Scientist: How does a helical minibinder grip a surface where greasy side chains lie among charges and exposed backbone? The target is a ribosomal-protein-serine acetyltransferase-like protein from Styela clava.

Target sequence: MDIRVNDLLKLKVLCPAEDATKVFSIVEKNRQHLQIWLPWAKMNSSVEHEKSYLQKCLERYESGCGMEMGIFNRTTNEHGIVNWNFIGMAGFVRIERETIEDSFAEVGYWLDYDHRGQGIATKCCQKLLEFAFTCLNLDKLKIVVHQDNQPSISVADRLKFKLTNEKVTELNPRFHAEPNKLLVFAICKRDWRDAR

Starting binder: MKFDLDKSFEELLKELLKYIDDEEKLEKLLKILYREYEKYKKKYEESDGEDREKFKKNFKLFWKLYIKIIEERMKRE

Computed backbone of the complex, before any changes:
């Protein structure tokens, strides 16, 4: 899957064999900042650990249970050569279909430190909302975020997610810690369509 | 629409991509593929018998077809 977000951004499903080294390199560069909110950043210690994780991502994608993608930005050098550079991850860390009418995905993302503050996370998540509701036929999206993670709360707010009273009952310790400090934001298909 | 499940993914995809320029037929096709995916995924989740692997193979096939056609349509936008 290759999803164009705009002229400068795309989302792409990663190939474990081809992409593990570049993903690990960006994680290593960003480990200190990523580990503040993302427990997996403390535990990802090798290219082989990254490859194994990407294999699980691909398995979830092929089963319709997730869609975790690389964020790529376009650069053009002085000779007109275009490069697509890996700068983070965004997508559906899980997709759940309890019934035909009760389906949701959880959105997750992380971004290279040097690409923060440019609206990239918001633009990627906006495209993911569009894809989830128009292509995947999901009823709801969720963002699970630590109450002190203001940048991620701001993304949810800009995308018109609403804070819920839902409690996290099924913790993935790779993505979250301190379950009593987690907020669950949600948006349903109807409210998304009405807000445009 | 009726799918020949004895055909390969590549054979089925080729047949379905003939509709890529017919938006009305393509939308109907995508709805059918998604319904088949959901049907077999539910059968897989409810099954603990010998047909379980067959249901898994089928829902993965329909999901792969569904997603690939969406991808090809998006390239044309």
């Amino acid at each position: 899957m290759d999803i164009r977000v705009n002229d400068l951004l795309k989302l792409k499903v990663l190939c474990p064999a081809e992409d593990a080294t570049k993903v690990f390199s960006i994680v290593e560069k960003n480990r200190q900042h990523l580990q503040i909110w993302l427990p997996w950043a403390k535990m990802n210690s090798s290219v082989e650990h990254e490859k194994s994780y990407l294999q699980k991502c691909l398995e979830r994608y092929e089963s319709g249970c997730g869609m975790e993608m690389g964020i790529f930005n376009r650069t053009t050098n002085e000779h007109g050569i275009v490069n697509w550079n890996f700068i983070g991850m965004a997508g559906f860390v899980r997709i759940e279909r309890e019934t035909i009418e009760d389906s949701f995905a959880e959105v997750g993302y992380w971004l290279d430190y040097d690409h923060r503050g440019q609206g990239i996370a918001t633009k990627c998540c906006q495209k993911l909302l569009e894809f989830a509701f128009t292509c995947l036929n999901l009823d709801k999206l969720k963002i699970v975020v630590h109450q002190d993670n203001q940048p991620s709360i701001s993304v949810a707010d800009r995308l018109k997610f609403k804070l819920t009273n839902e409690k996290v009952t099924e913790l993935n310790p790779r993505f979250h810690a301190e379950p009593n400090k987690l907020l669950v934001f949600a948006i349903c298909k109807r409210d998304w369509r009405d807000a445009r | 629409m009726k799918f020949d499940l004895d055909k390969s993914f590549e054979e089925l995809l080729k047949e379905l991509l003939k509709y890529i320029d017919d938006e009305e037929k393509l939308e109907k096709l995508l709805k059918i593929l998604y319904r088949e995916y959901e049907k077999y995924k539910k059968k897989y989740e409810e099954s603990d018998g010998e047909d379980r692997e067959k249901f898994k193979k089928n829902f993965k096939l329909f999901w792969k077809l569904y997603i690939k056609i969406i991808e090809e349509r998006m390239k044309r936008e």

Colleague: With its second and third helices, in this case. Every structure and binding outcome here is computed, not measured. Each round edits the best design so far, the template.

Scientist: Take lysine in place of binder Glu71, on helix three, which touches target Met1 and hydrogen-bonds to Asp2's backbone. Does predicted binding improve on the template?

Colleague: No, it declines. Lysine finds no lasting contact, and binder Ile67 loses target Tyr61. Lysine cannot accept a hydrogen bond as glutamate does, which probably matters.

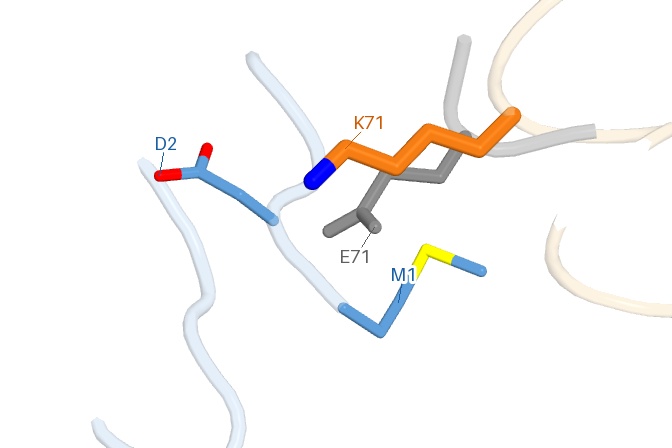
Lysine (orange) in place of binder Glu71 (gray), with target Met1 and Asp2 (blue). Here and below, any dashes link polar atoms that lie close in one sampled model; the text counts only contacts that most of the models share.

Scientist: Does leucine in place of that same Glu71 undermine the template?

Colleague: Yes, severely, in the prediction. No reliable bound arrangement emerges. Leucine could offer target Met1 a greasy surface, but nothing to the backbone.

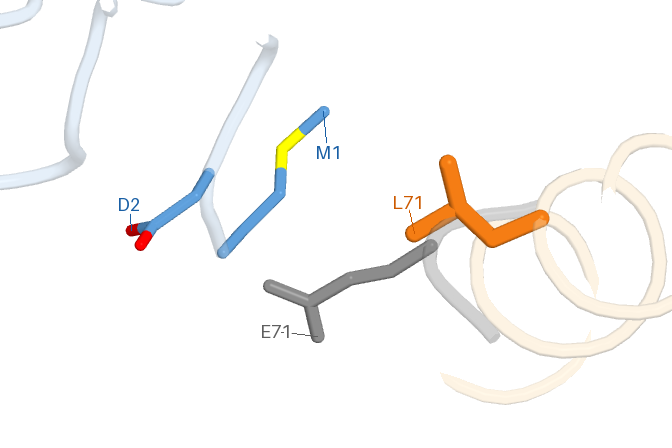
Leucine in place of binder Glu71, with target Met1 and Asp2.

Scientist: Binder Tyr66, on helix three, hydrogen-bonds to target Cys135's backbone. Briefly: phenylalanine in its place, and binding?

Colleague: Predicted to improve, so Phe66 enters the template. The ring only grazes target Cys135 and Leu136, so contacts don't explain the gain. Perhaps the hydroxyl's bond does not repay the cost of shedding water.

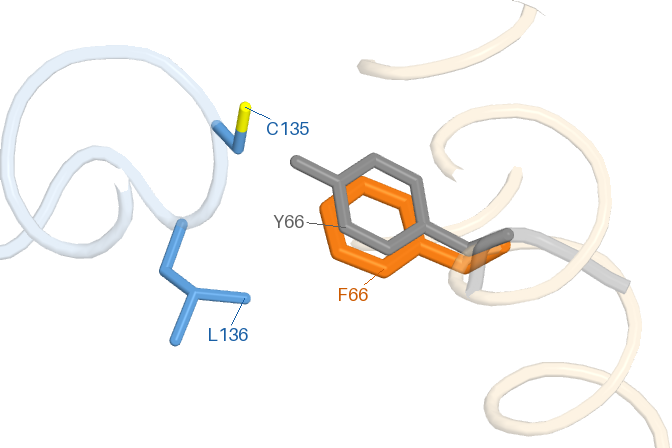
Phenylalanine in place of binder Tyr66, with target Cys135 and Leu136.

Scientist: Binder Trp63, on helix three, hydrogen-bonds to target Tyr61's backbone and lies against Glu62, Gly64, Arg97 and Leu136. True or false: tyrosine in its place strengthens binding.

Colleague: False; predicted binding gets much weaker. Tyrosine keeps only target Gly64. This template seems to depend on the larger ring's reach.

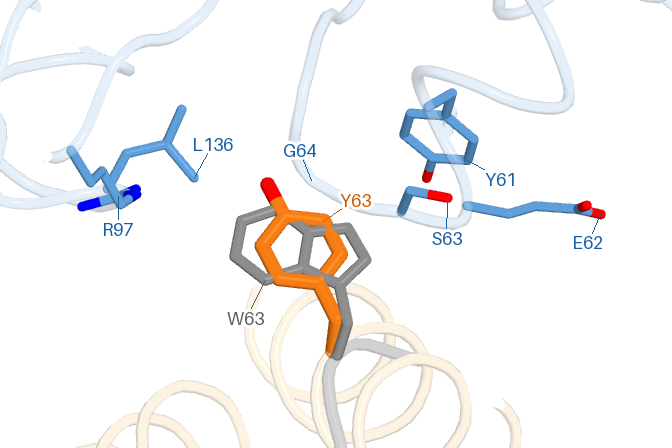
Tyrosine in place of binder Trp63, with target Tyr61 through Gly64, Arg97 and Leu136.

Scientist: Is binding preserved with arginine in place of binder Glu71, the partner of target Met1 and Asp2?

Colleague: No, it's predicted to fall, although arginine touches Met1 and forms a salt bridge with Asp2. All three replacements lose the backbone hydrogen bond, suggesting that it matters more than pairing charges.

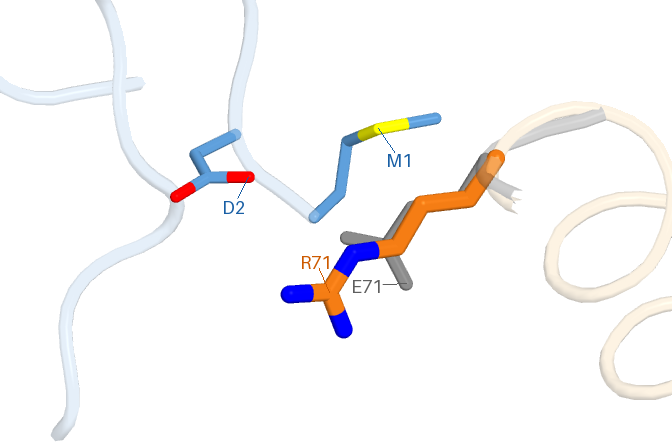
Arginine in place of binder Glu71, with target Met1 and Asp2.

Scientist: Binder Leu30, on helix two, has no lasting target contact. Does lysine in its place bind better than the template?

Colleague: No, the predictions are on a par. Lysine makes no lasting contact either, so the position appears to lie outside the interface.

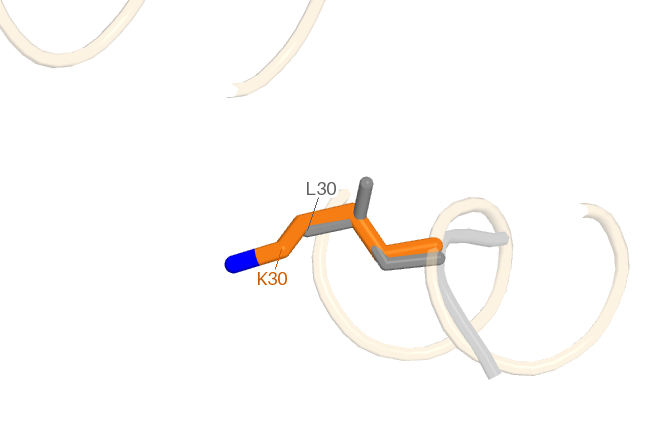
Lysine in place of binder Leu30, with no target residue near enough to show.

Scientist: Binder Lys41, on helix two, just brushes target Ser63 and Cys65. Does tyrosine in its place undermine the template?

Colleague: No, it keeps pace in the prediction. The ring settles against Cys65 while binder Ile67 loses target Tyr61, possibly an even trade. Lysine stays.

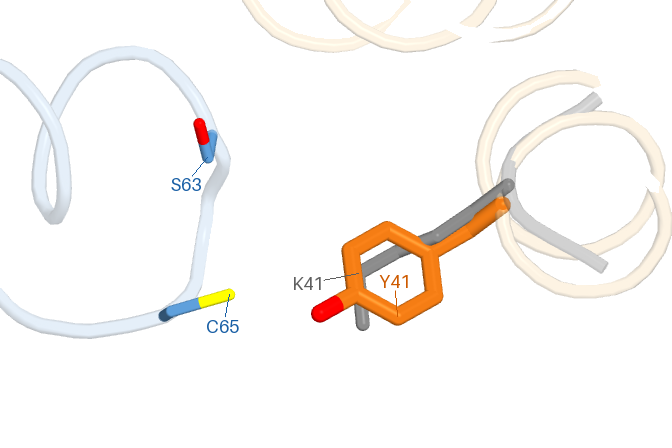
Tyrosine in place of binder Lys41, with target Ser63 and Cys65.

Scientist: Binder Ile70, on helix three, rests on target Phe131 and Cys135. What does tryptophan in its place do to binding?

Colleague: Impairs it greatly, by prediction. The model finds no convincing way to dock it. The patch is hydrophobic, but probably too confined for a double ring.

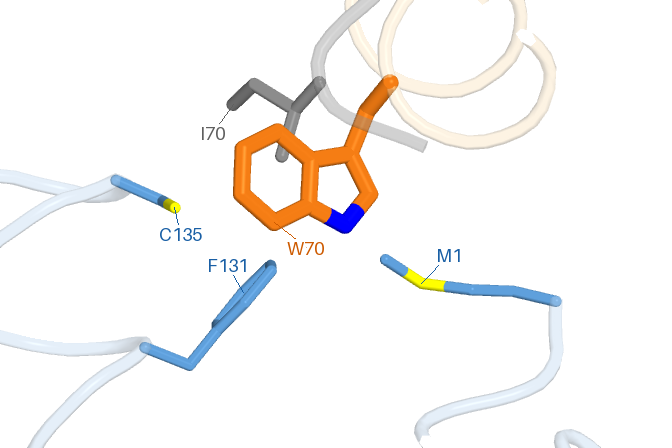
Tryptophan in place of binder Ile70, with target Met1, Phe131 and Cys135.

Scientist: Binder Tyr37, on helix two, hydrogen-bonds to target Ser63's backbone. True or false: tryptophan in its place strengthens binding.

Colleague: False; computed binding weakens. Tryptophan keeps that bond and presses on target Ser63, Gly64 and Arg97. The added contacts don't explain the loss, though the bulk may fit awkwardly.

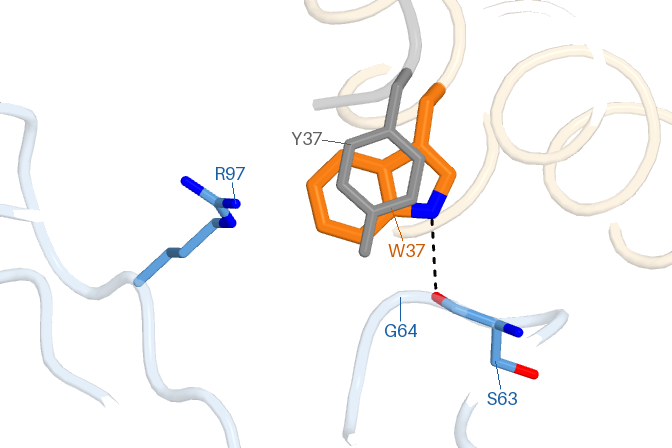
Tryptophan in place of binder Tyr37, with target Ser63, Gly64 and Arg97.

Scientist: Binder Tyr34, on helix two, leans on target Arg97 and hydrogen-bonds to it. Is binding preserved with serine in its place?

Colleague: Yes, essentially preserved, as modelled. Serine hardly reaches Arg97, and binder Ile67 loses target Tyr61. Tyrosine's contacts apparently add little overall, though it stays in the template.

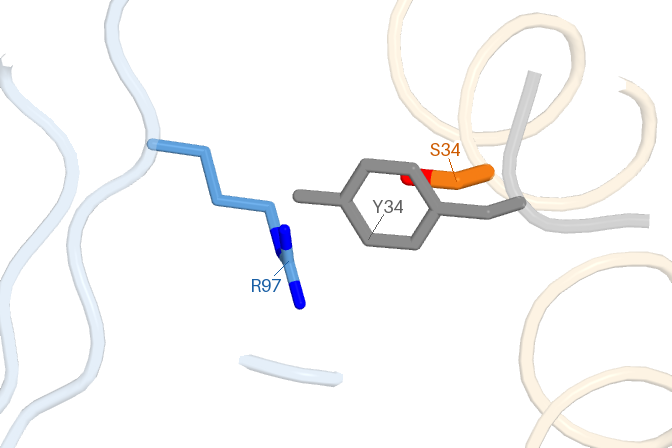
Serine in place of binder Tyr34, with target Arg97.

Scientist: And aspartate in place of Tyr34, beside that same arginine? Is it better than the template?

Colleague: No, predicted binding is level. Aspartate and binder Glu38 both form salt bridges with target Arg97, while binder Trp63 loses touch with it. Water competes for such charges, which may cancel the benefit.

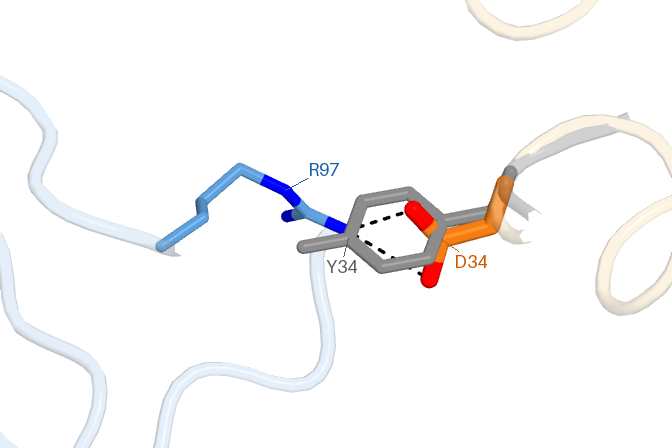
Aspartate in place of binder Tyr34, with target Arg97.

Scientist: Binder Lys60, on helix three, forms a salt bridge with target Glu59. Does glutamate in its place undermine the template?

Colleague: Yes, the prediction says it does. A hydrogen bond to target Ser63 replaces the bridge. The new negative charge is probably repelled by target Glu59 and Glu62.

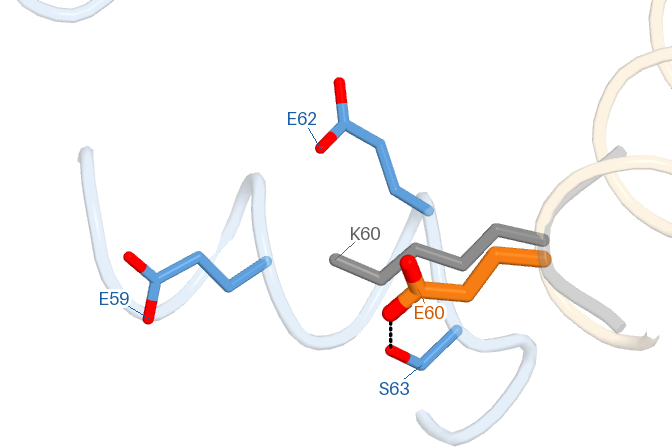
Glutamate in place of binder Lys60, with target Glu59, Glu62 and Ser63.

Scientist: Briefly: leucine in place of binder Tyr34, with its ring and hydroxyl on target Arg97, and binding?

Colleague: Predicted to improve, and Leu34 joins the template. Leucine lies against Arg97, as does binder Glu38, and binder Phe66 settles onto target Leu136. Binder Trp63 loses Arg97, and binder Ile67 loses target Tyr61. Since serine and aspartate merely match tyrosine, compact nonpolar packing, perhaps along arginine's hydrocarbon stem, seems to be the advantage.

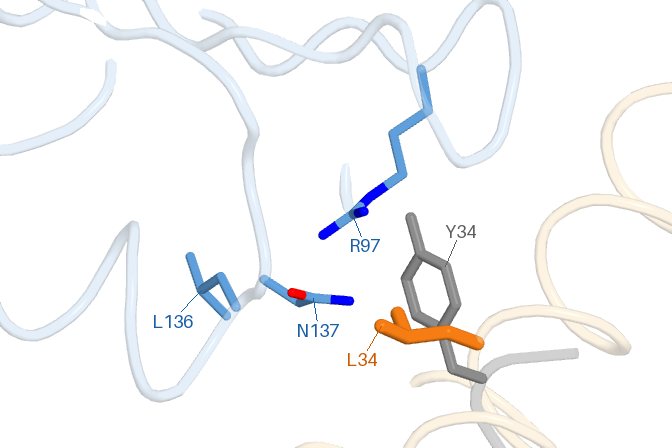
Leucine in place of binder Tyr34, with target Arg97, Leu136 and Asn137.

Scientist: Binder Glu38, one turn along, touches target Arg97 and Ile100 and forms a salt bridge with the arginine. True or false: leucine in its place strengthens binding.

Colleague: True, predicted binding improves, and Leu38 is carried forward. It covers target Arg97, Thr99 and Ile100, while binder Leu34 and Arg35 also reach Ile100. Burying that greasy side chain plausibly outweighs the lost bridge.

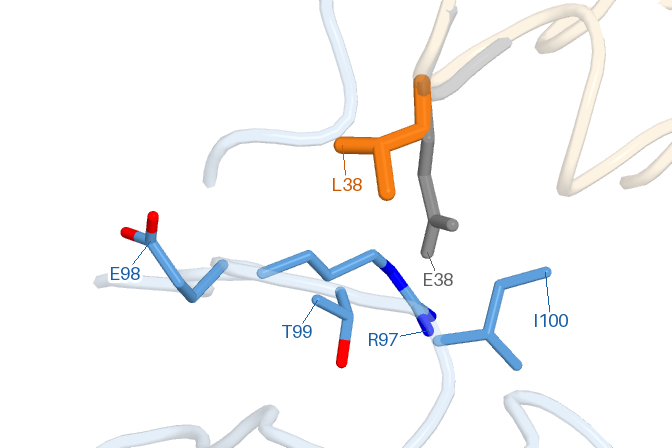
Leucine in place of binder Glu38, with target Arg97 through Ile100.

Scientist: Is binding preserved with glutamate in place of binder Lys41, which still skims target Ser63 and Cys65?

Colleague: Yes, the prediction is essentially unchanged, and lysine stays. Glutamate has no persistent contact, though binder Tyr37 gains target Gly64. The position seems peripheral enough to accept either charge.

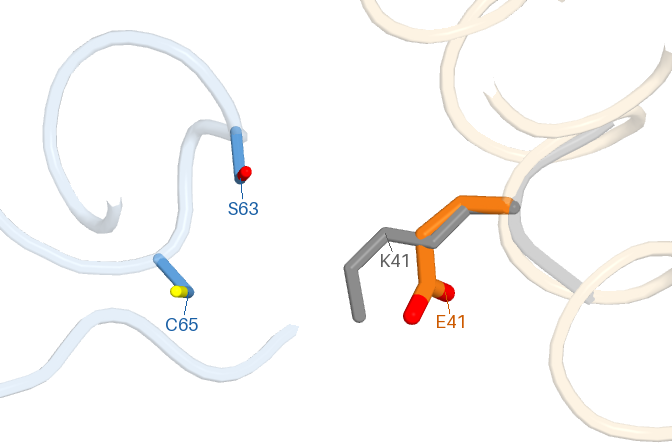
Glutamate in place of binder Lys41, with target Ser63 and Cys65.

Scientist: Binder Phe59, on helix three, sits against target Ser63. Does methionine in its place improve on the template?

Colleague: No, they are computed to be comparable, so phenylalanine remains. Methionine also covers Ser63, suggesting that a ring is optional. Binder Tyr37 gains target Gly64, and binder Lys60 pairs with target Glu59.

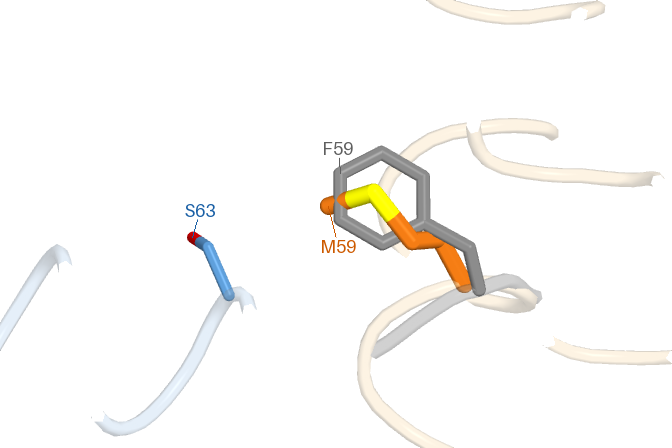
Methionine in place of binder Phe59, with target Ser63.

Scientist: Binder Trp63 now hydrogen-bonds to target Tyr61's backbone and touches Glu62 and Gly64. Does tyrosine in its place undermine this template?

Colleague: No, this time it is predicted to keep pace, though tryptophan stays. Tyrosine again touches only Gly64, and binder Lys60 forms a salt bridge with target Glu62. Tryptophan has fewer contacts to lose here, and the two new leucines may share the load. An edit's cost can depend on its background.

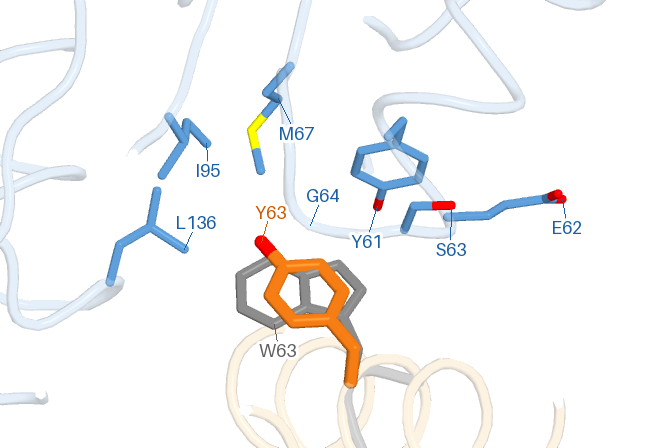
Tyrosine in place of binder Trp63, with target Tyr61 through Gly64, Met67, Ile95 and Leu136.

Scientist: Which design is best overall?

Colleague: The one carrying Phe66, Leu34 and Leu38. It has a confidently modelled interface and is predicted to bind far better than the start.

Final binder: MKFDLDKSFEELLKELLKYIDDEEKLEKLLKILLREYLKYKKKYEESDGEDREKFKKNFKLFWKLFIKIIEERMKRE

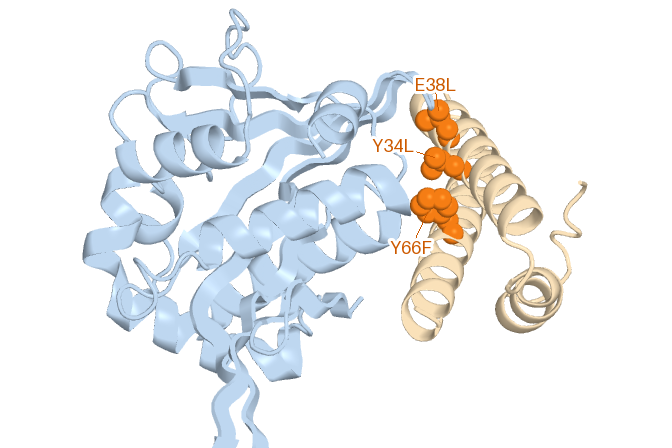
The final complex, with the target pale blue, the binder pale orange and the changed side chains as orange spheres.

Scientist: So what does this target want?

Colleague: On binder helix two, the predictions favor leucines at 34 and 38 against target Arg97 and Ile100, and tyrosine at 37 bonding to Ser63's backbone. On helix three, they favor phenylalanine at 66 beside target Leu136, compact isoleucine at 70 on Phe131 and Cys135, and glutamate at 71 reaching the backbone at the target's amino terminus. Lysine suits binder position 60, near the target's glutamates, and tryptophan is the safer choice at 63. Binder Ile67 and Met74, never edited, cover target Met1, Ile3 and Phe131.

Binder positions 30, 41 and 59 tolerate the replacements tried. The predictions argue against tryptophan at 37 or 70, an acid at 60, and a basic or greasy residue at 71. They also show that a new salt bridge alone does not guarantee a gain.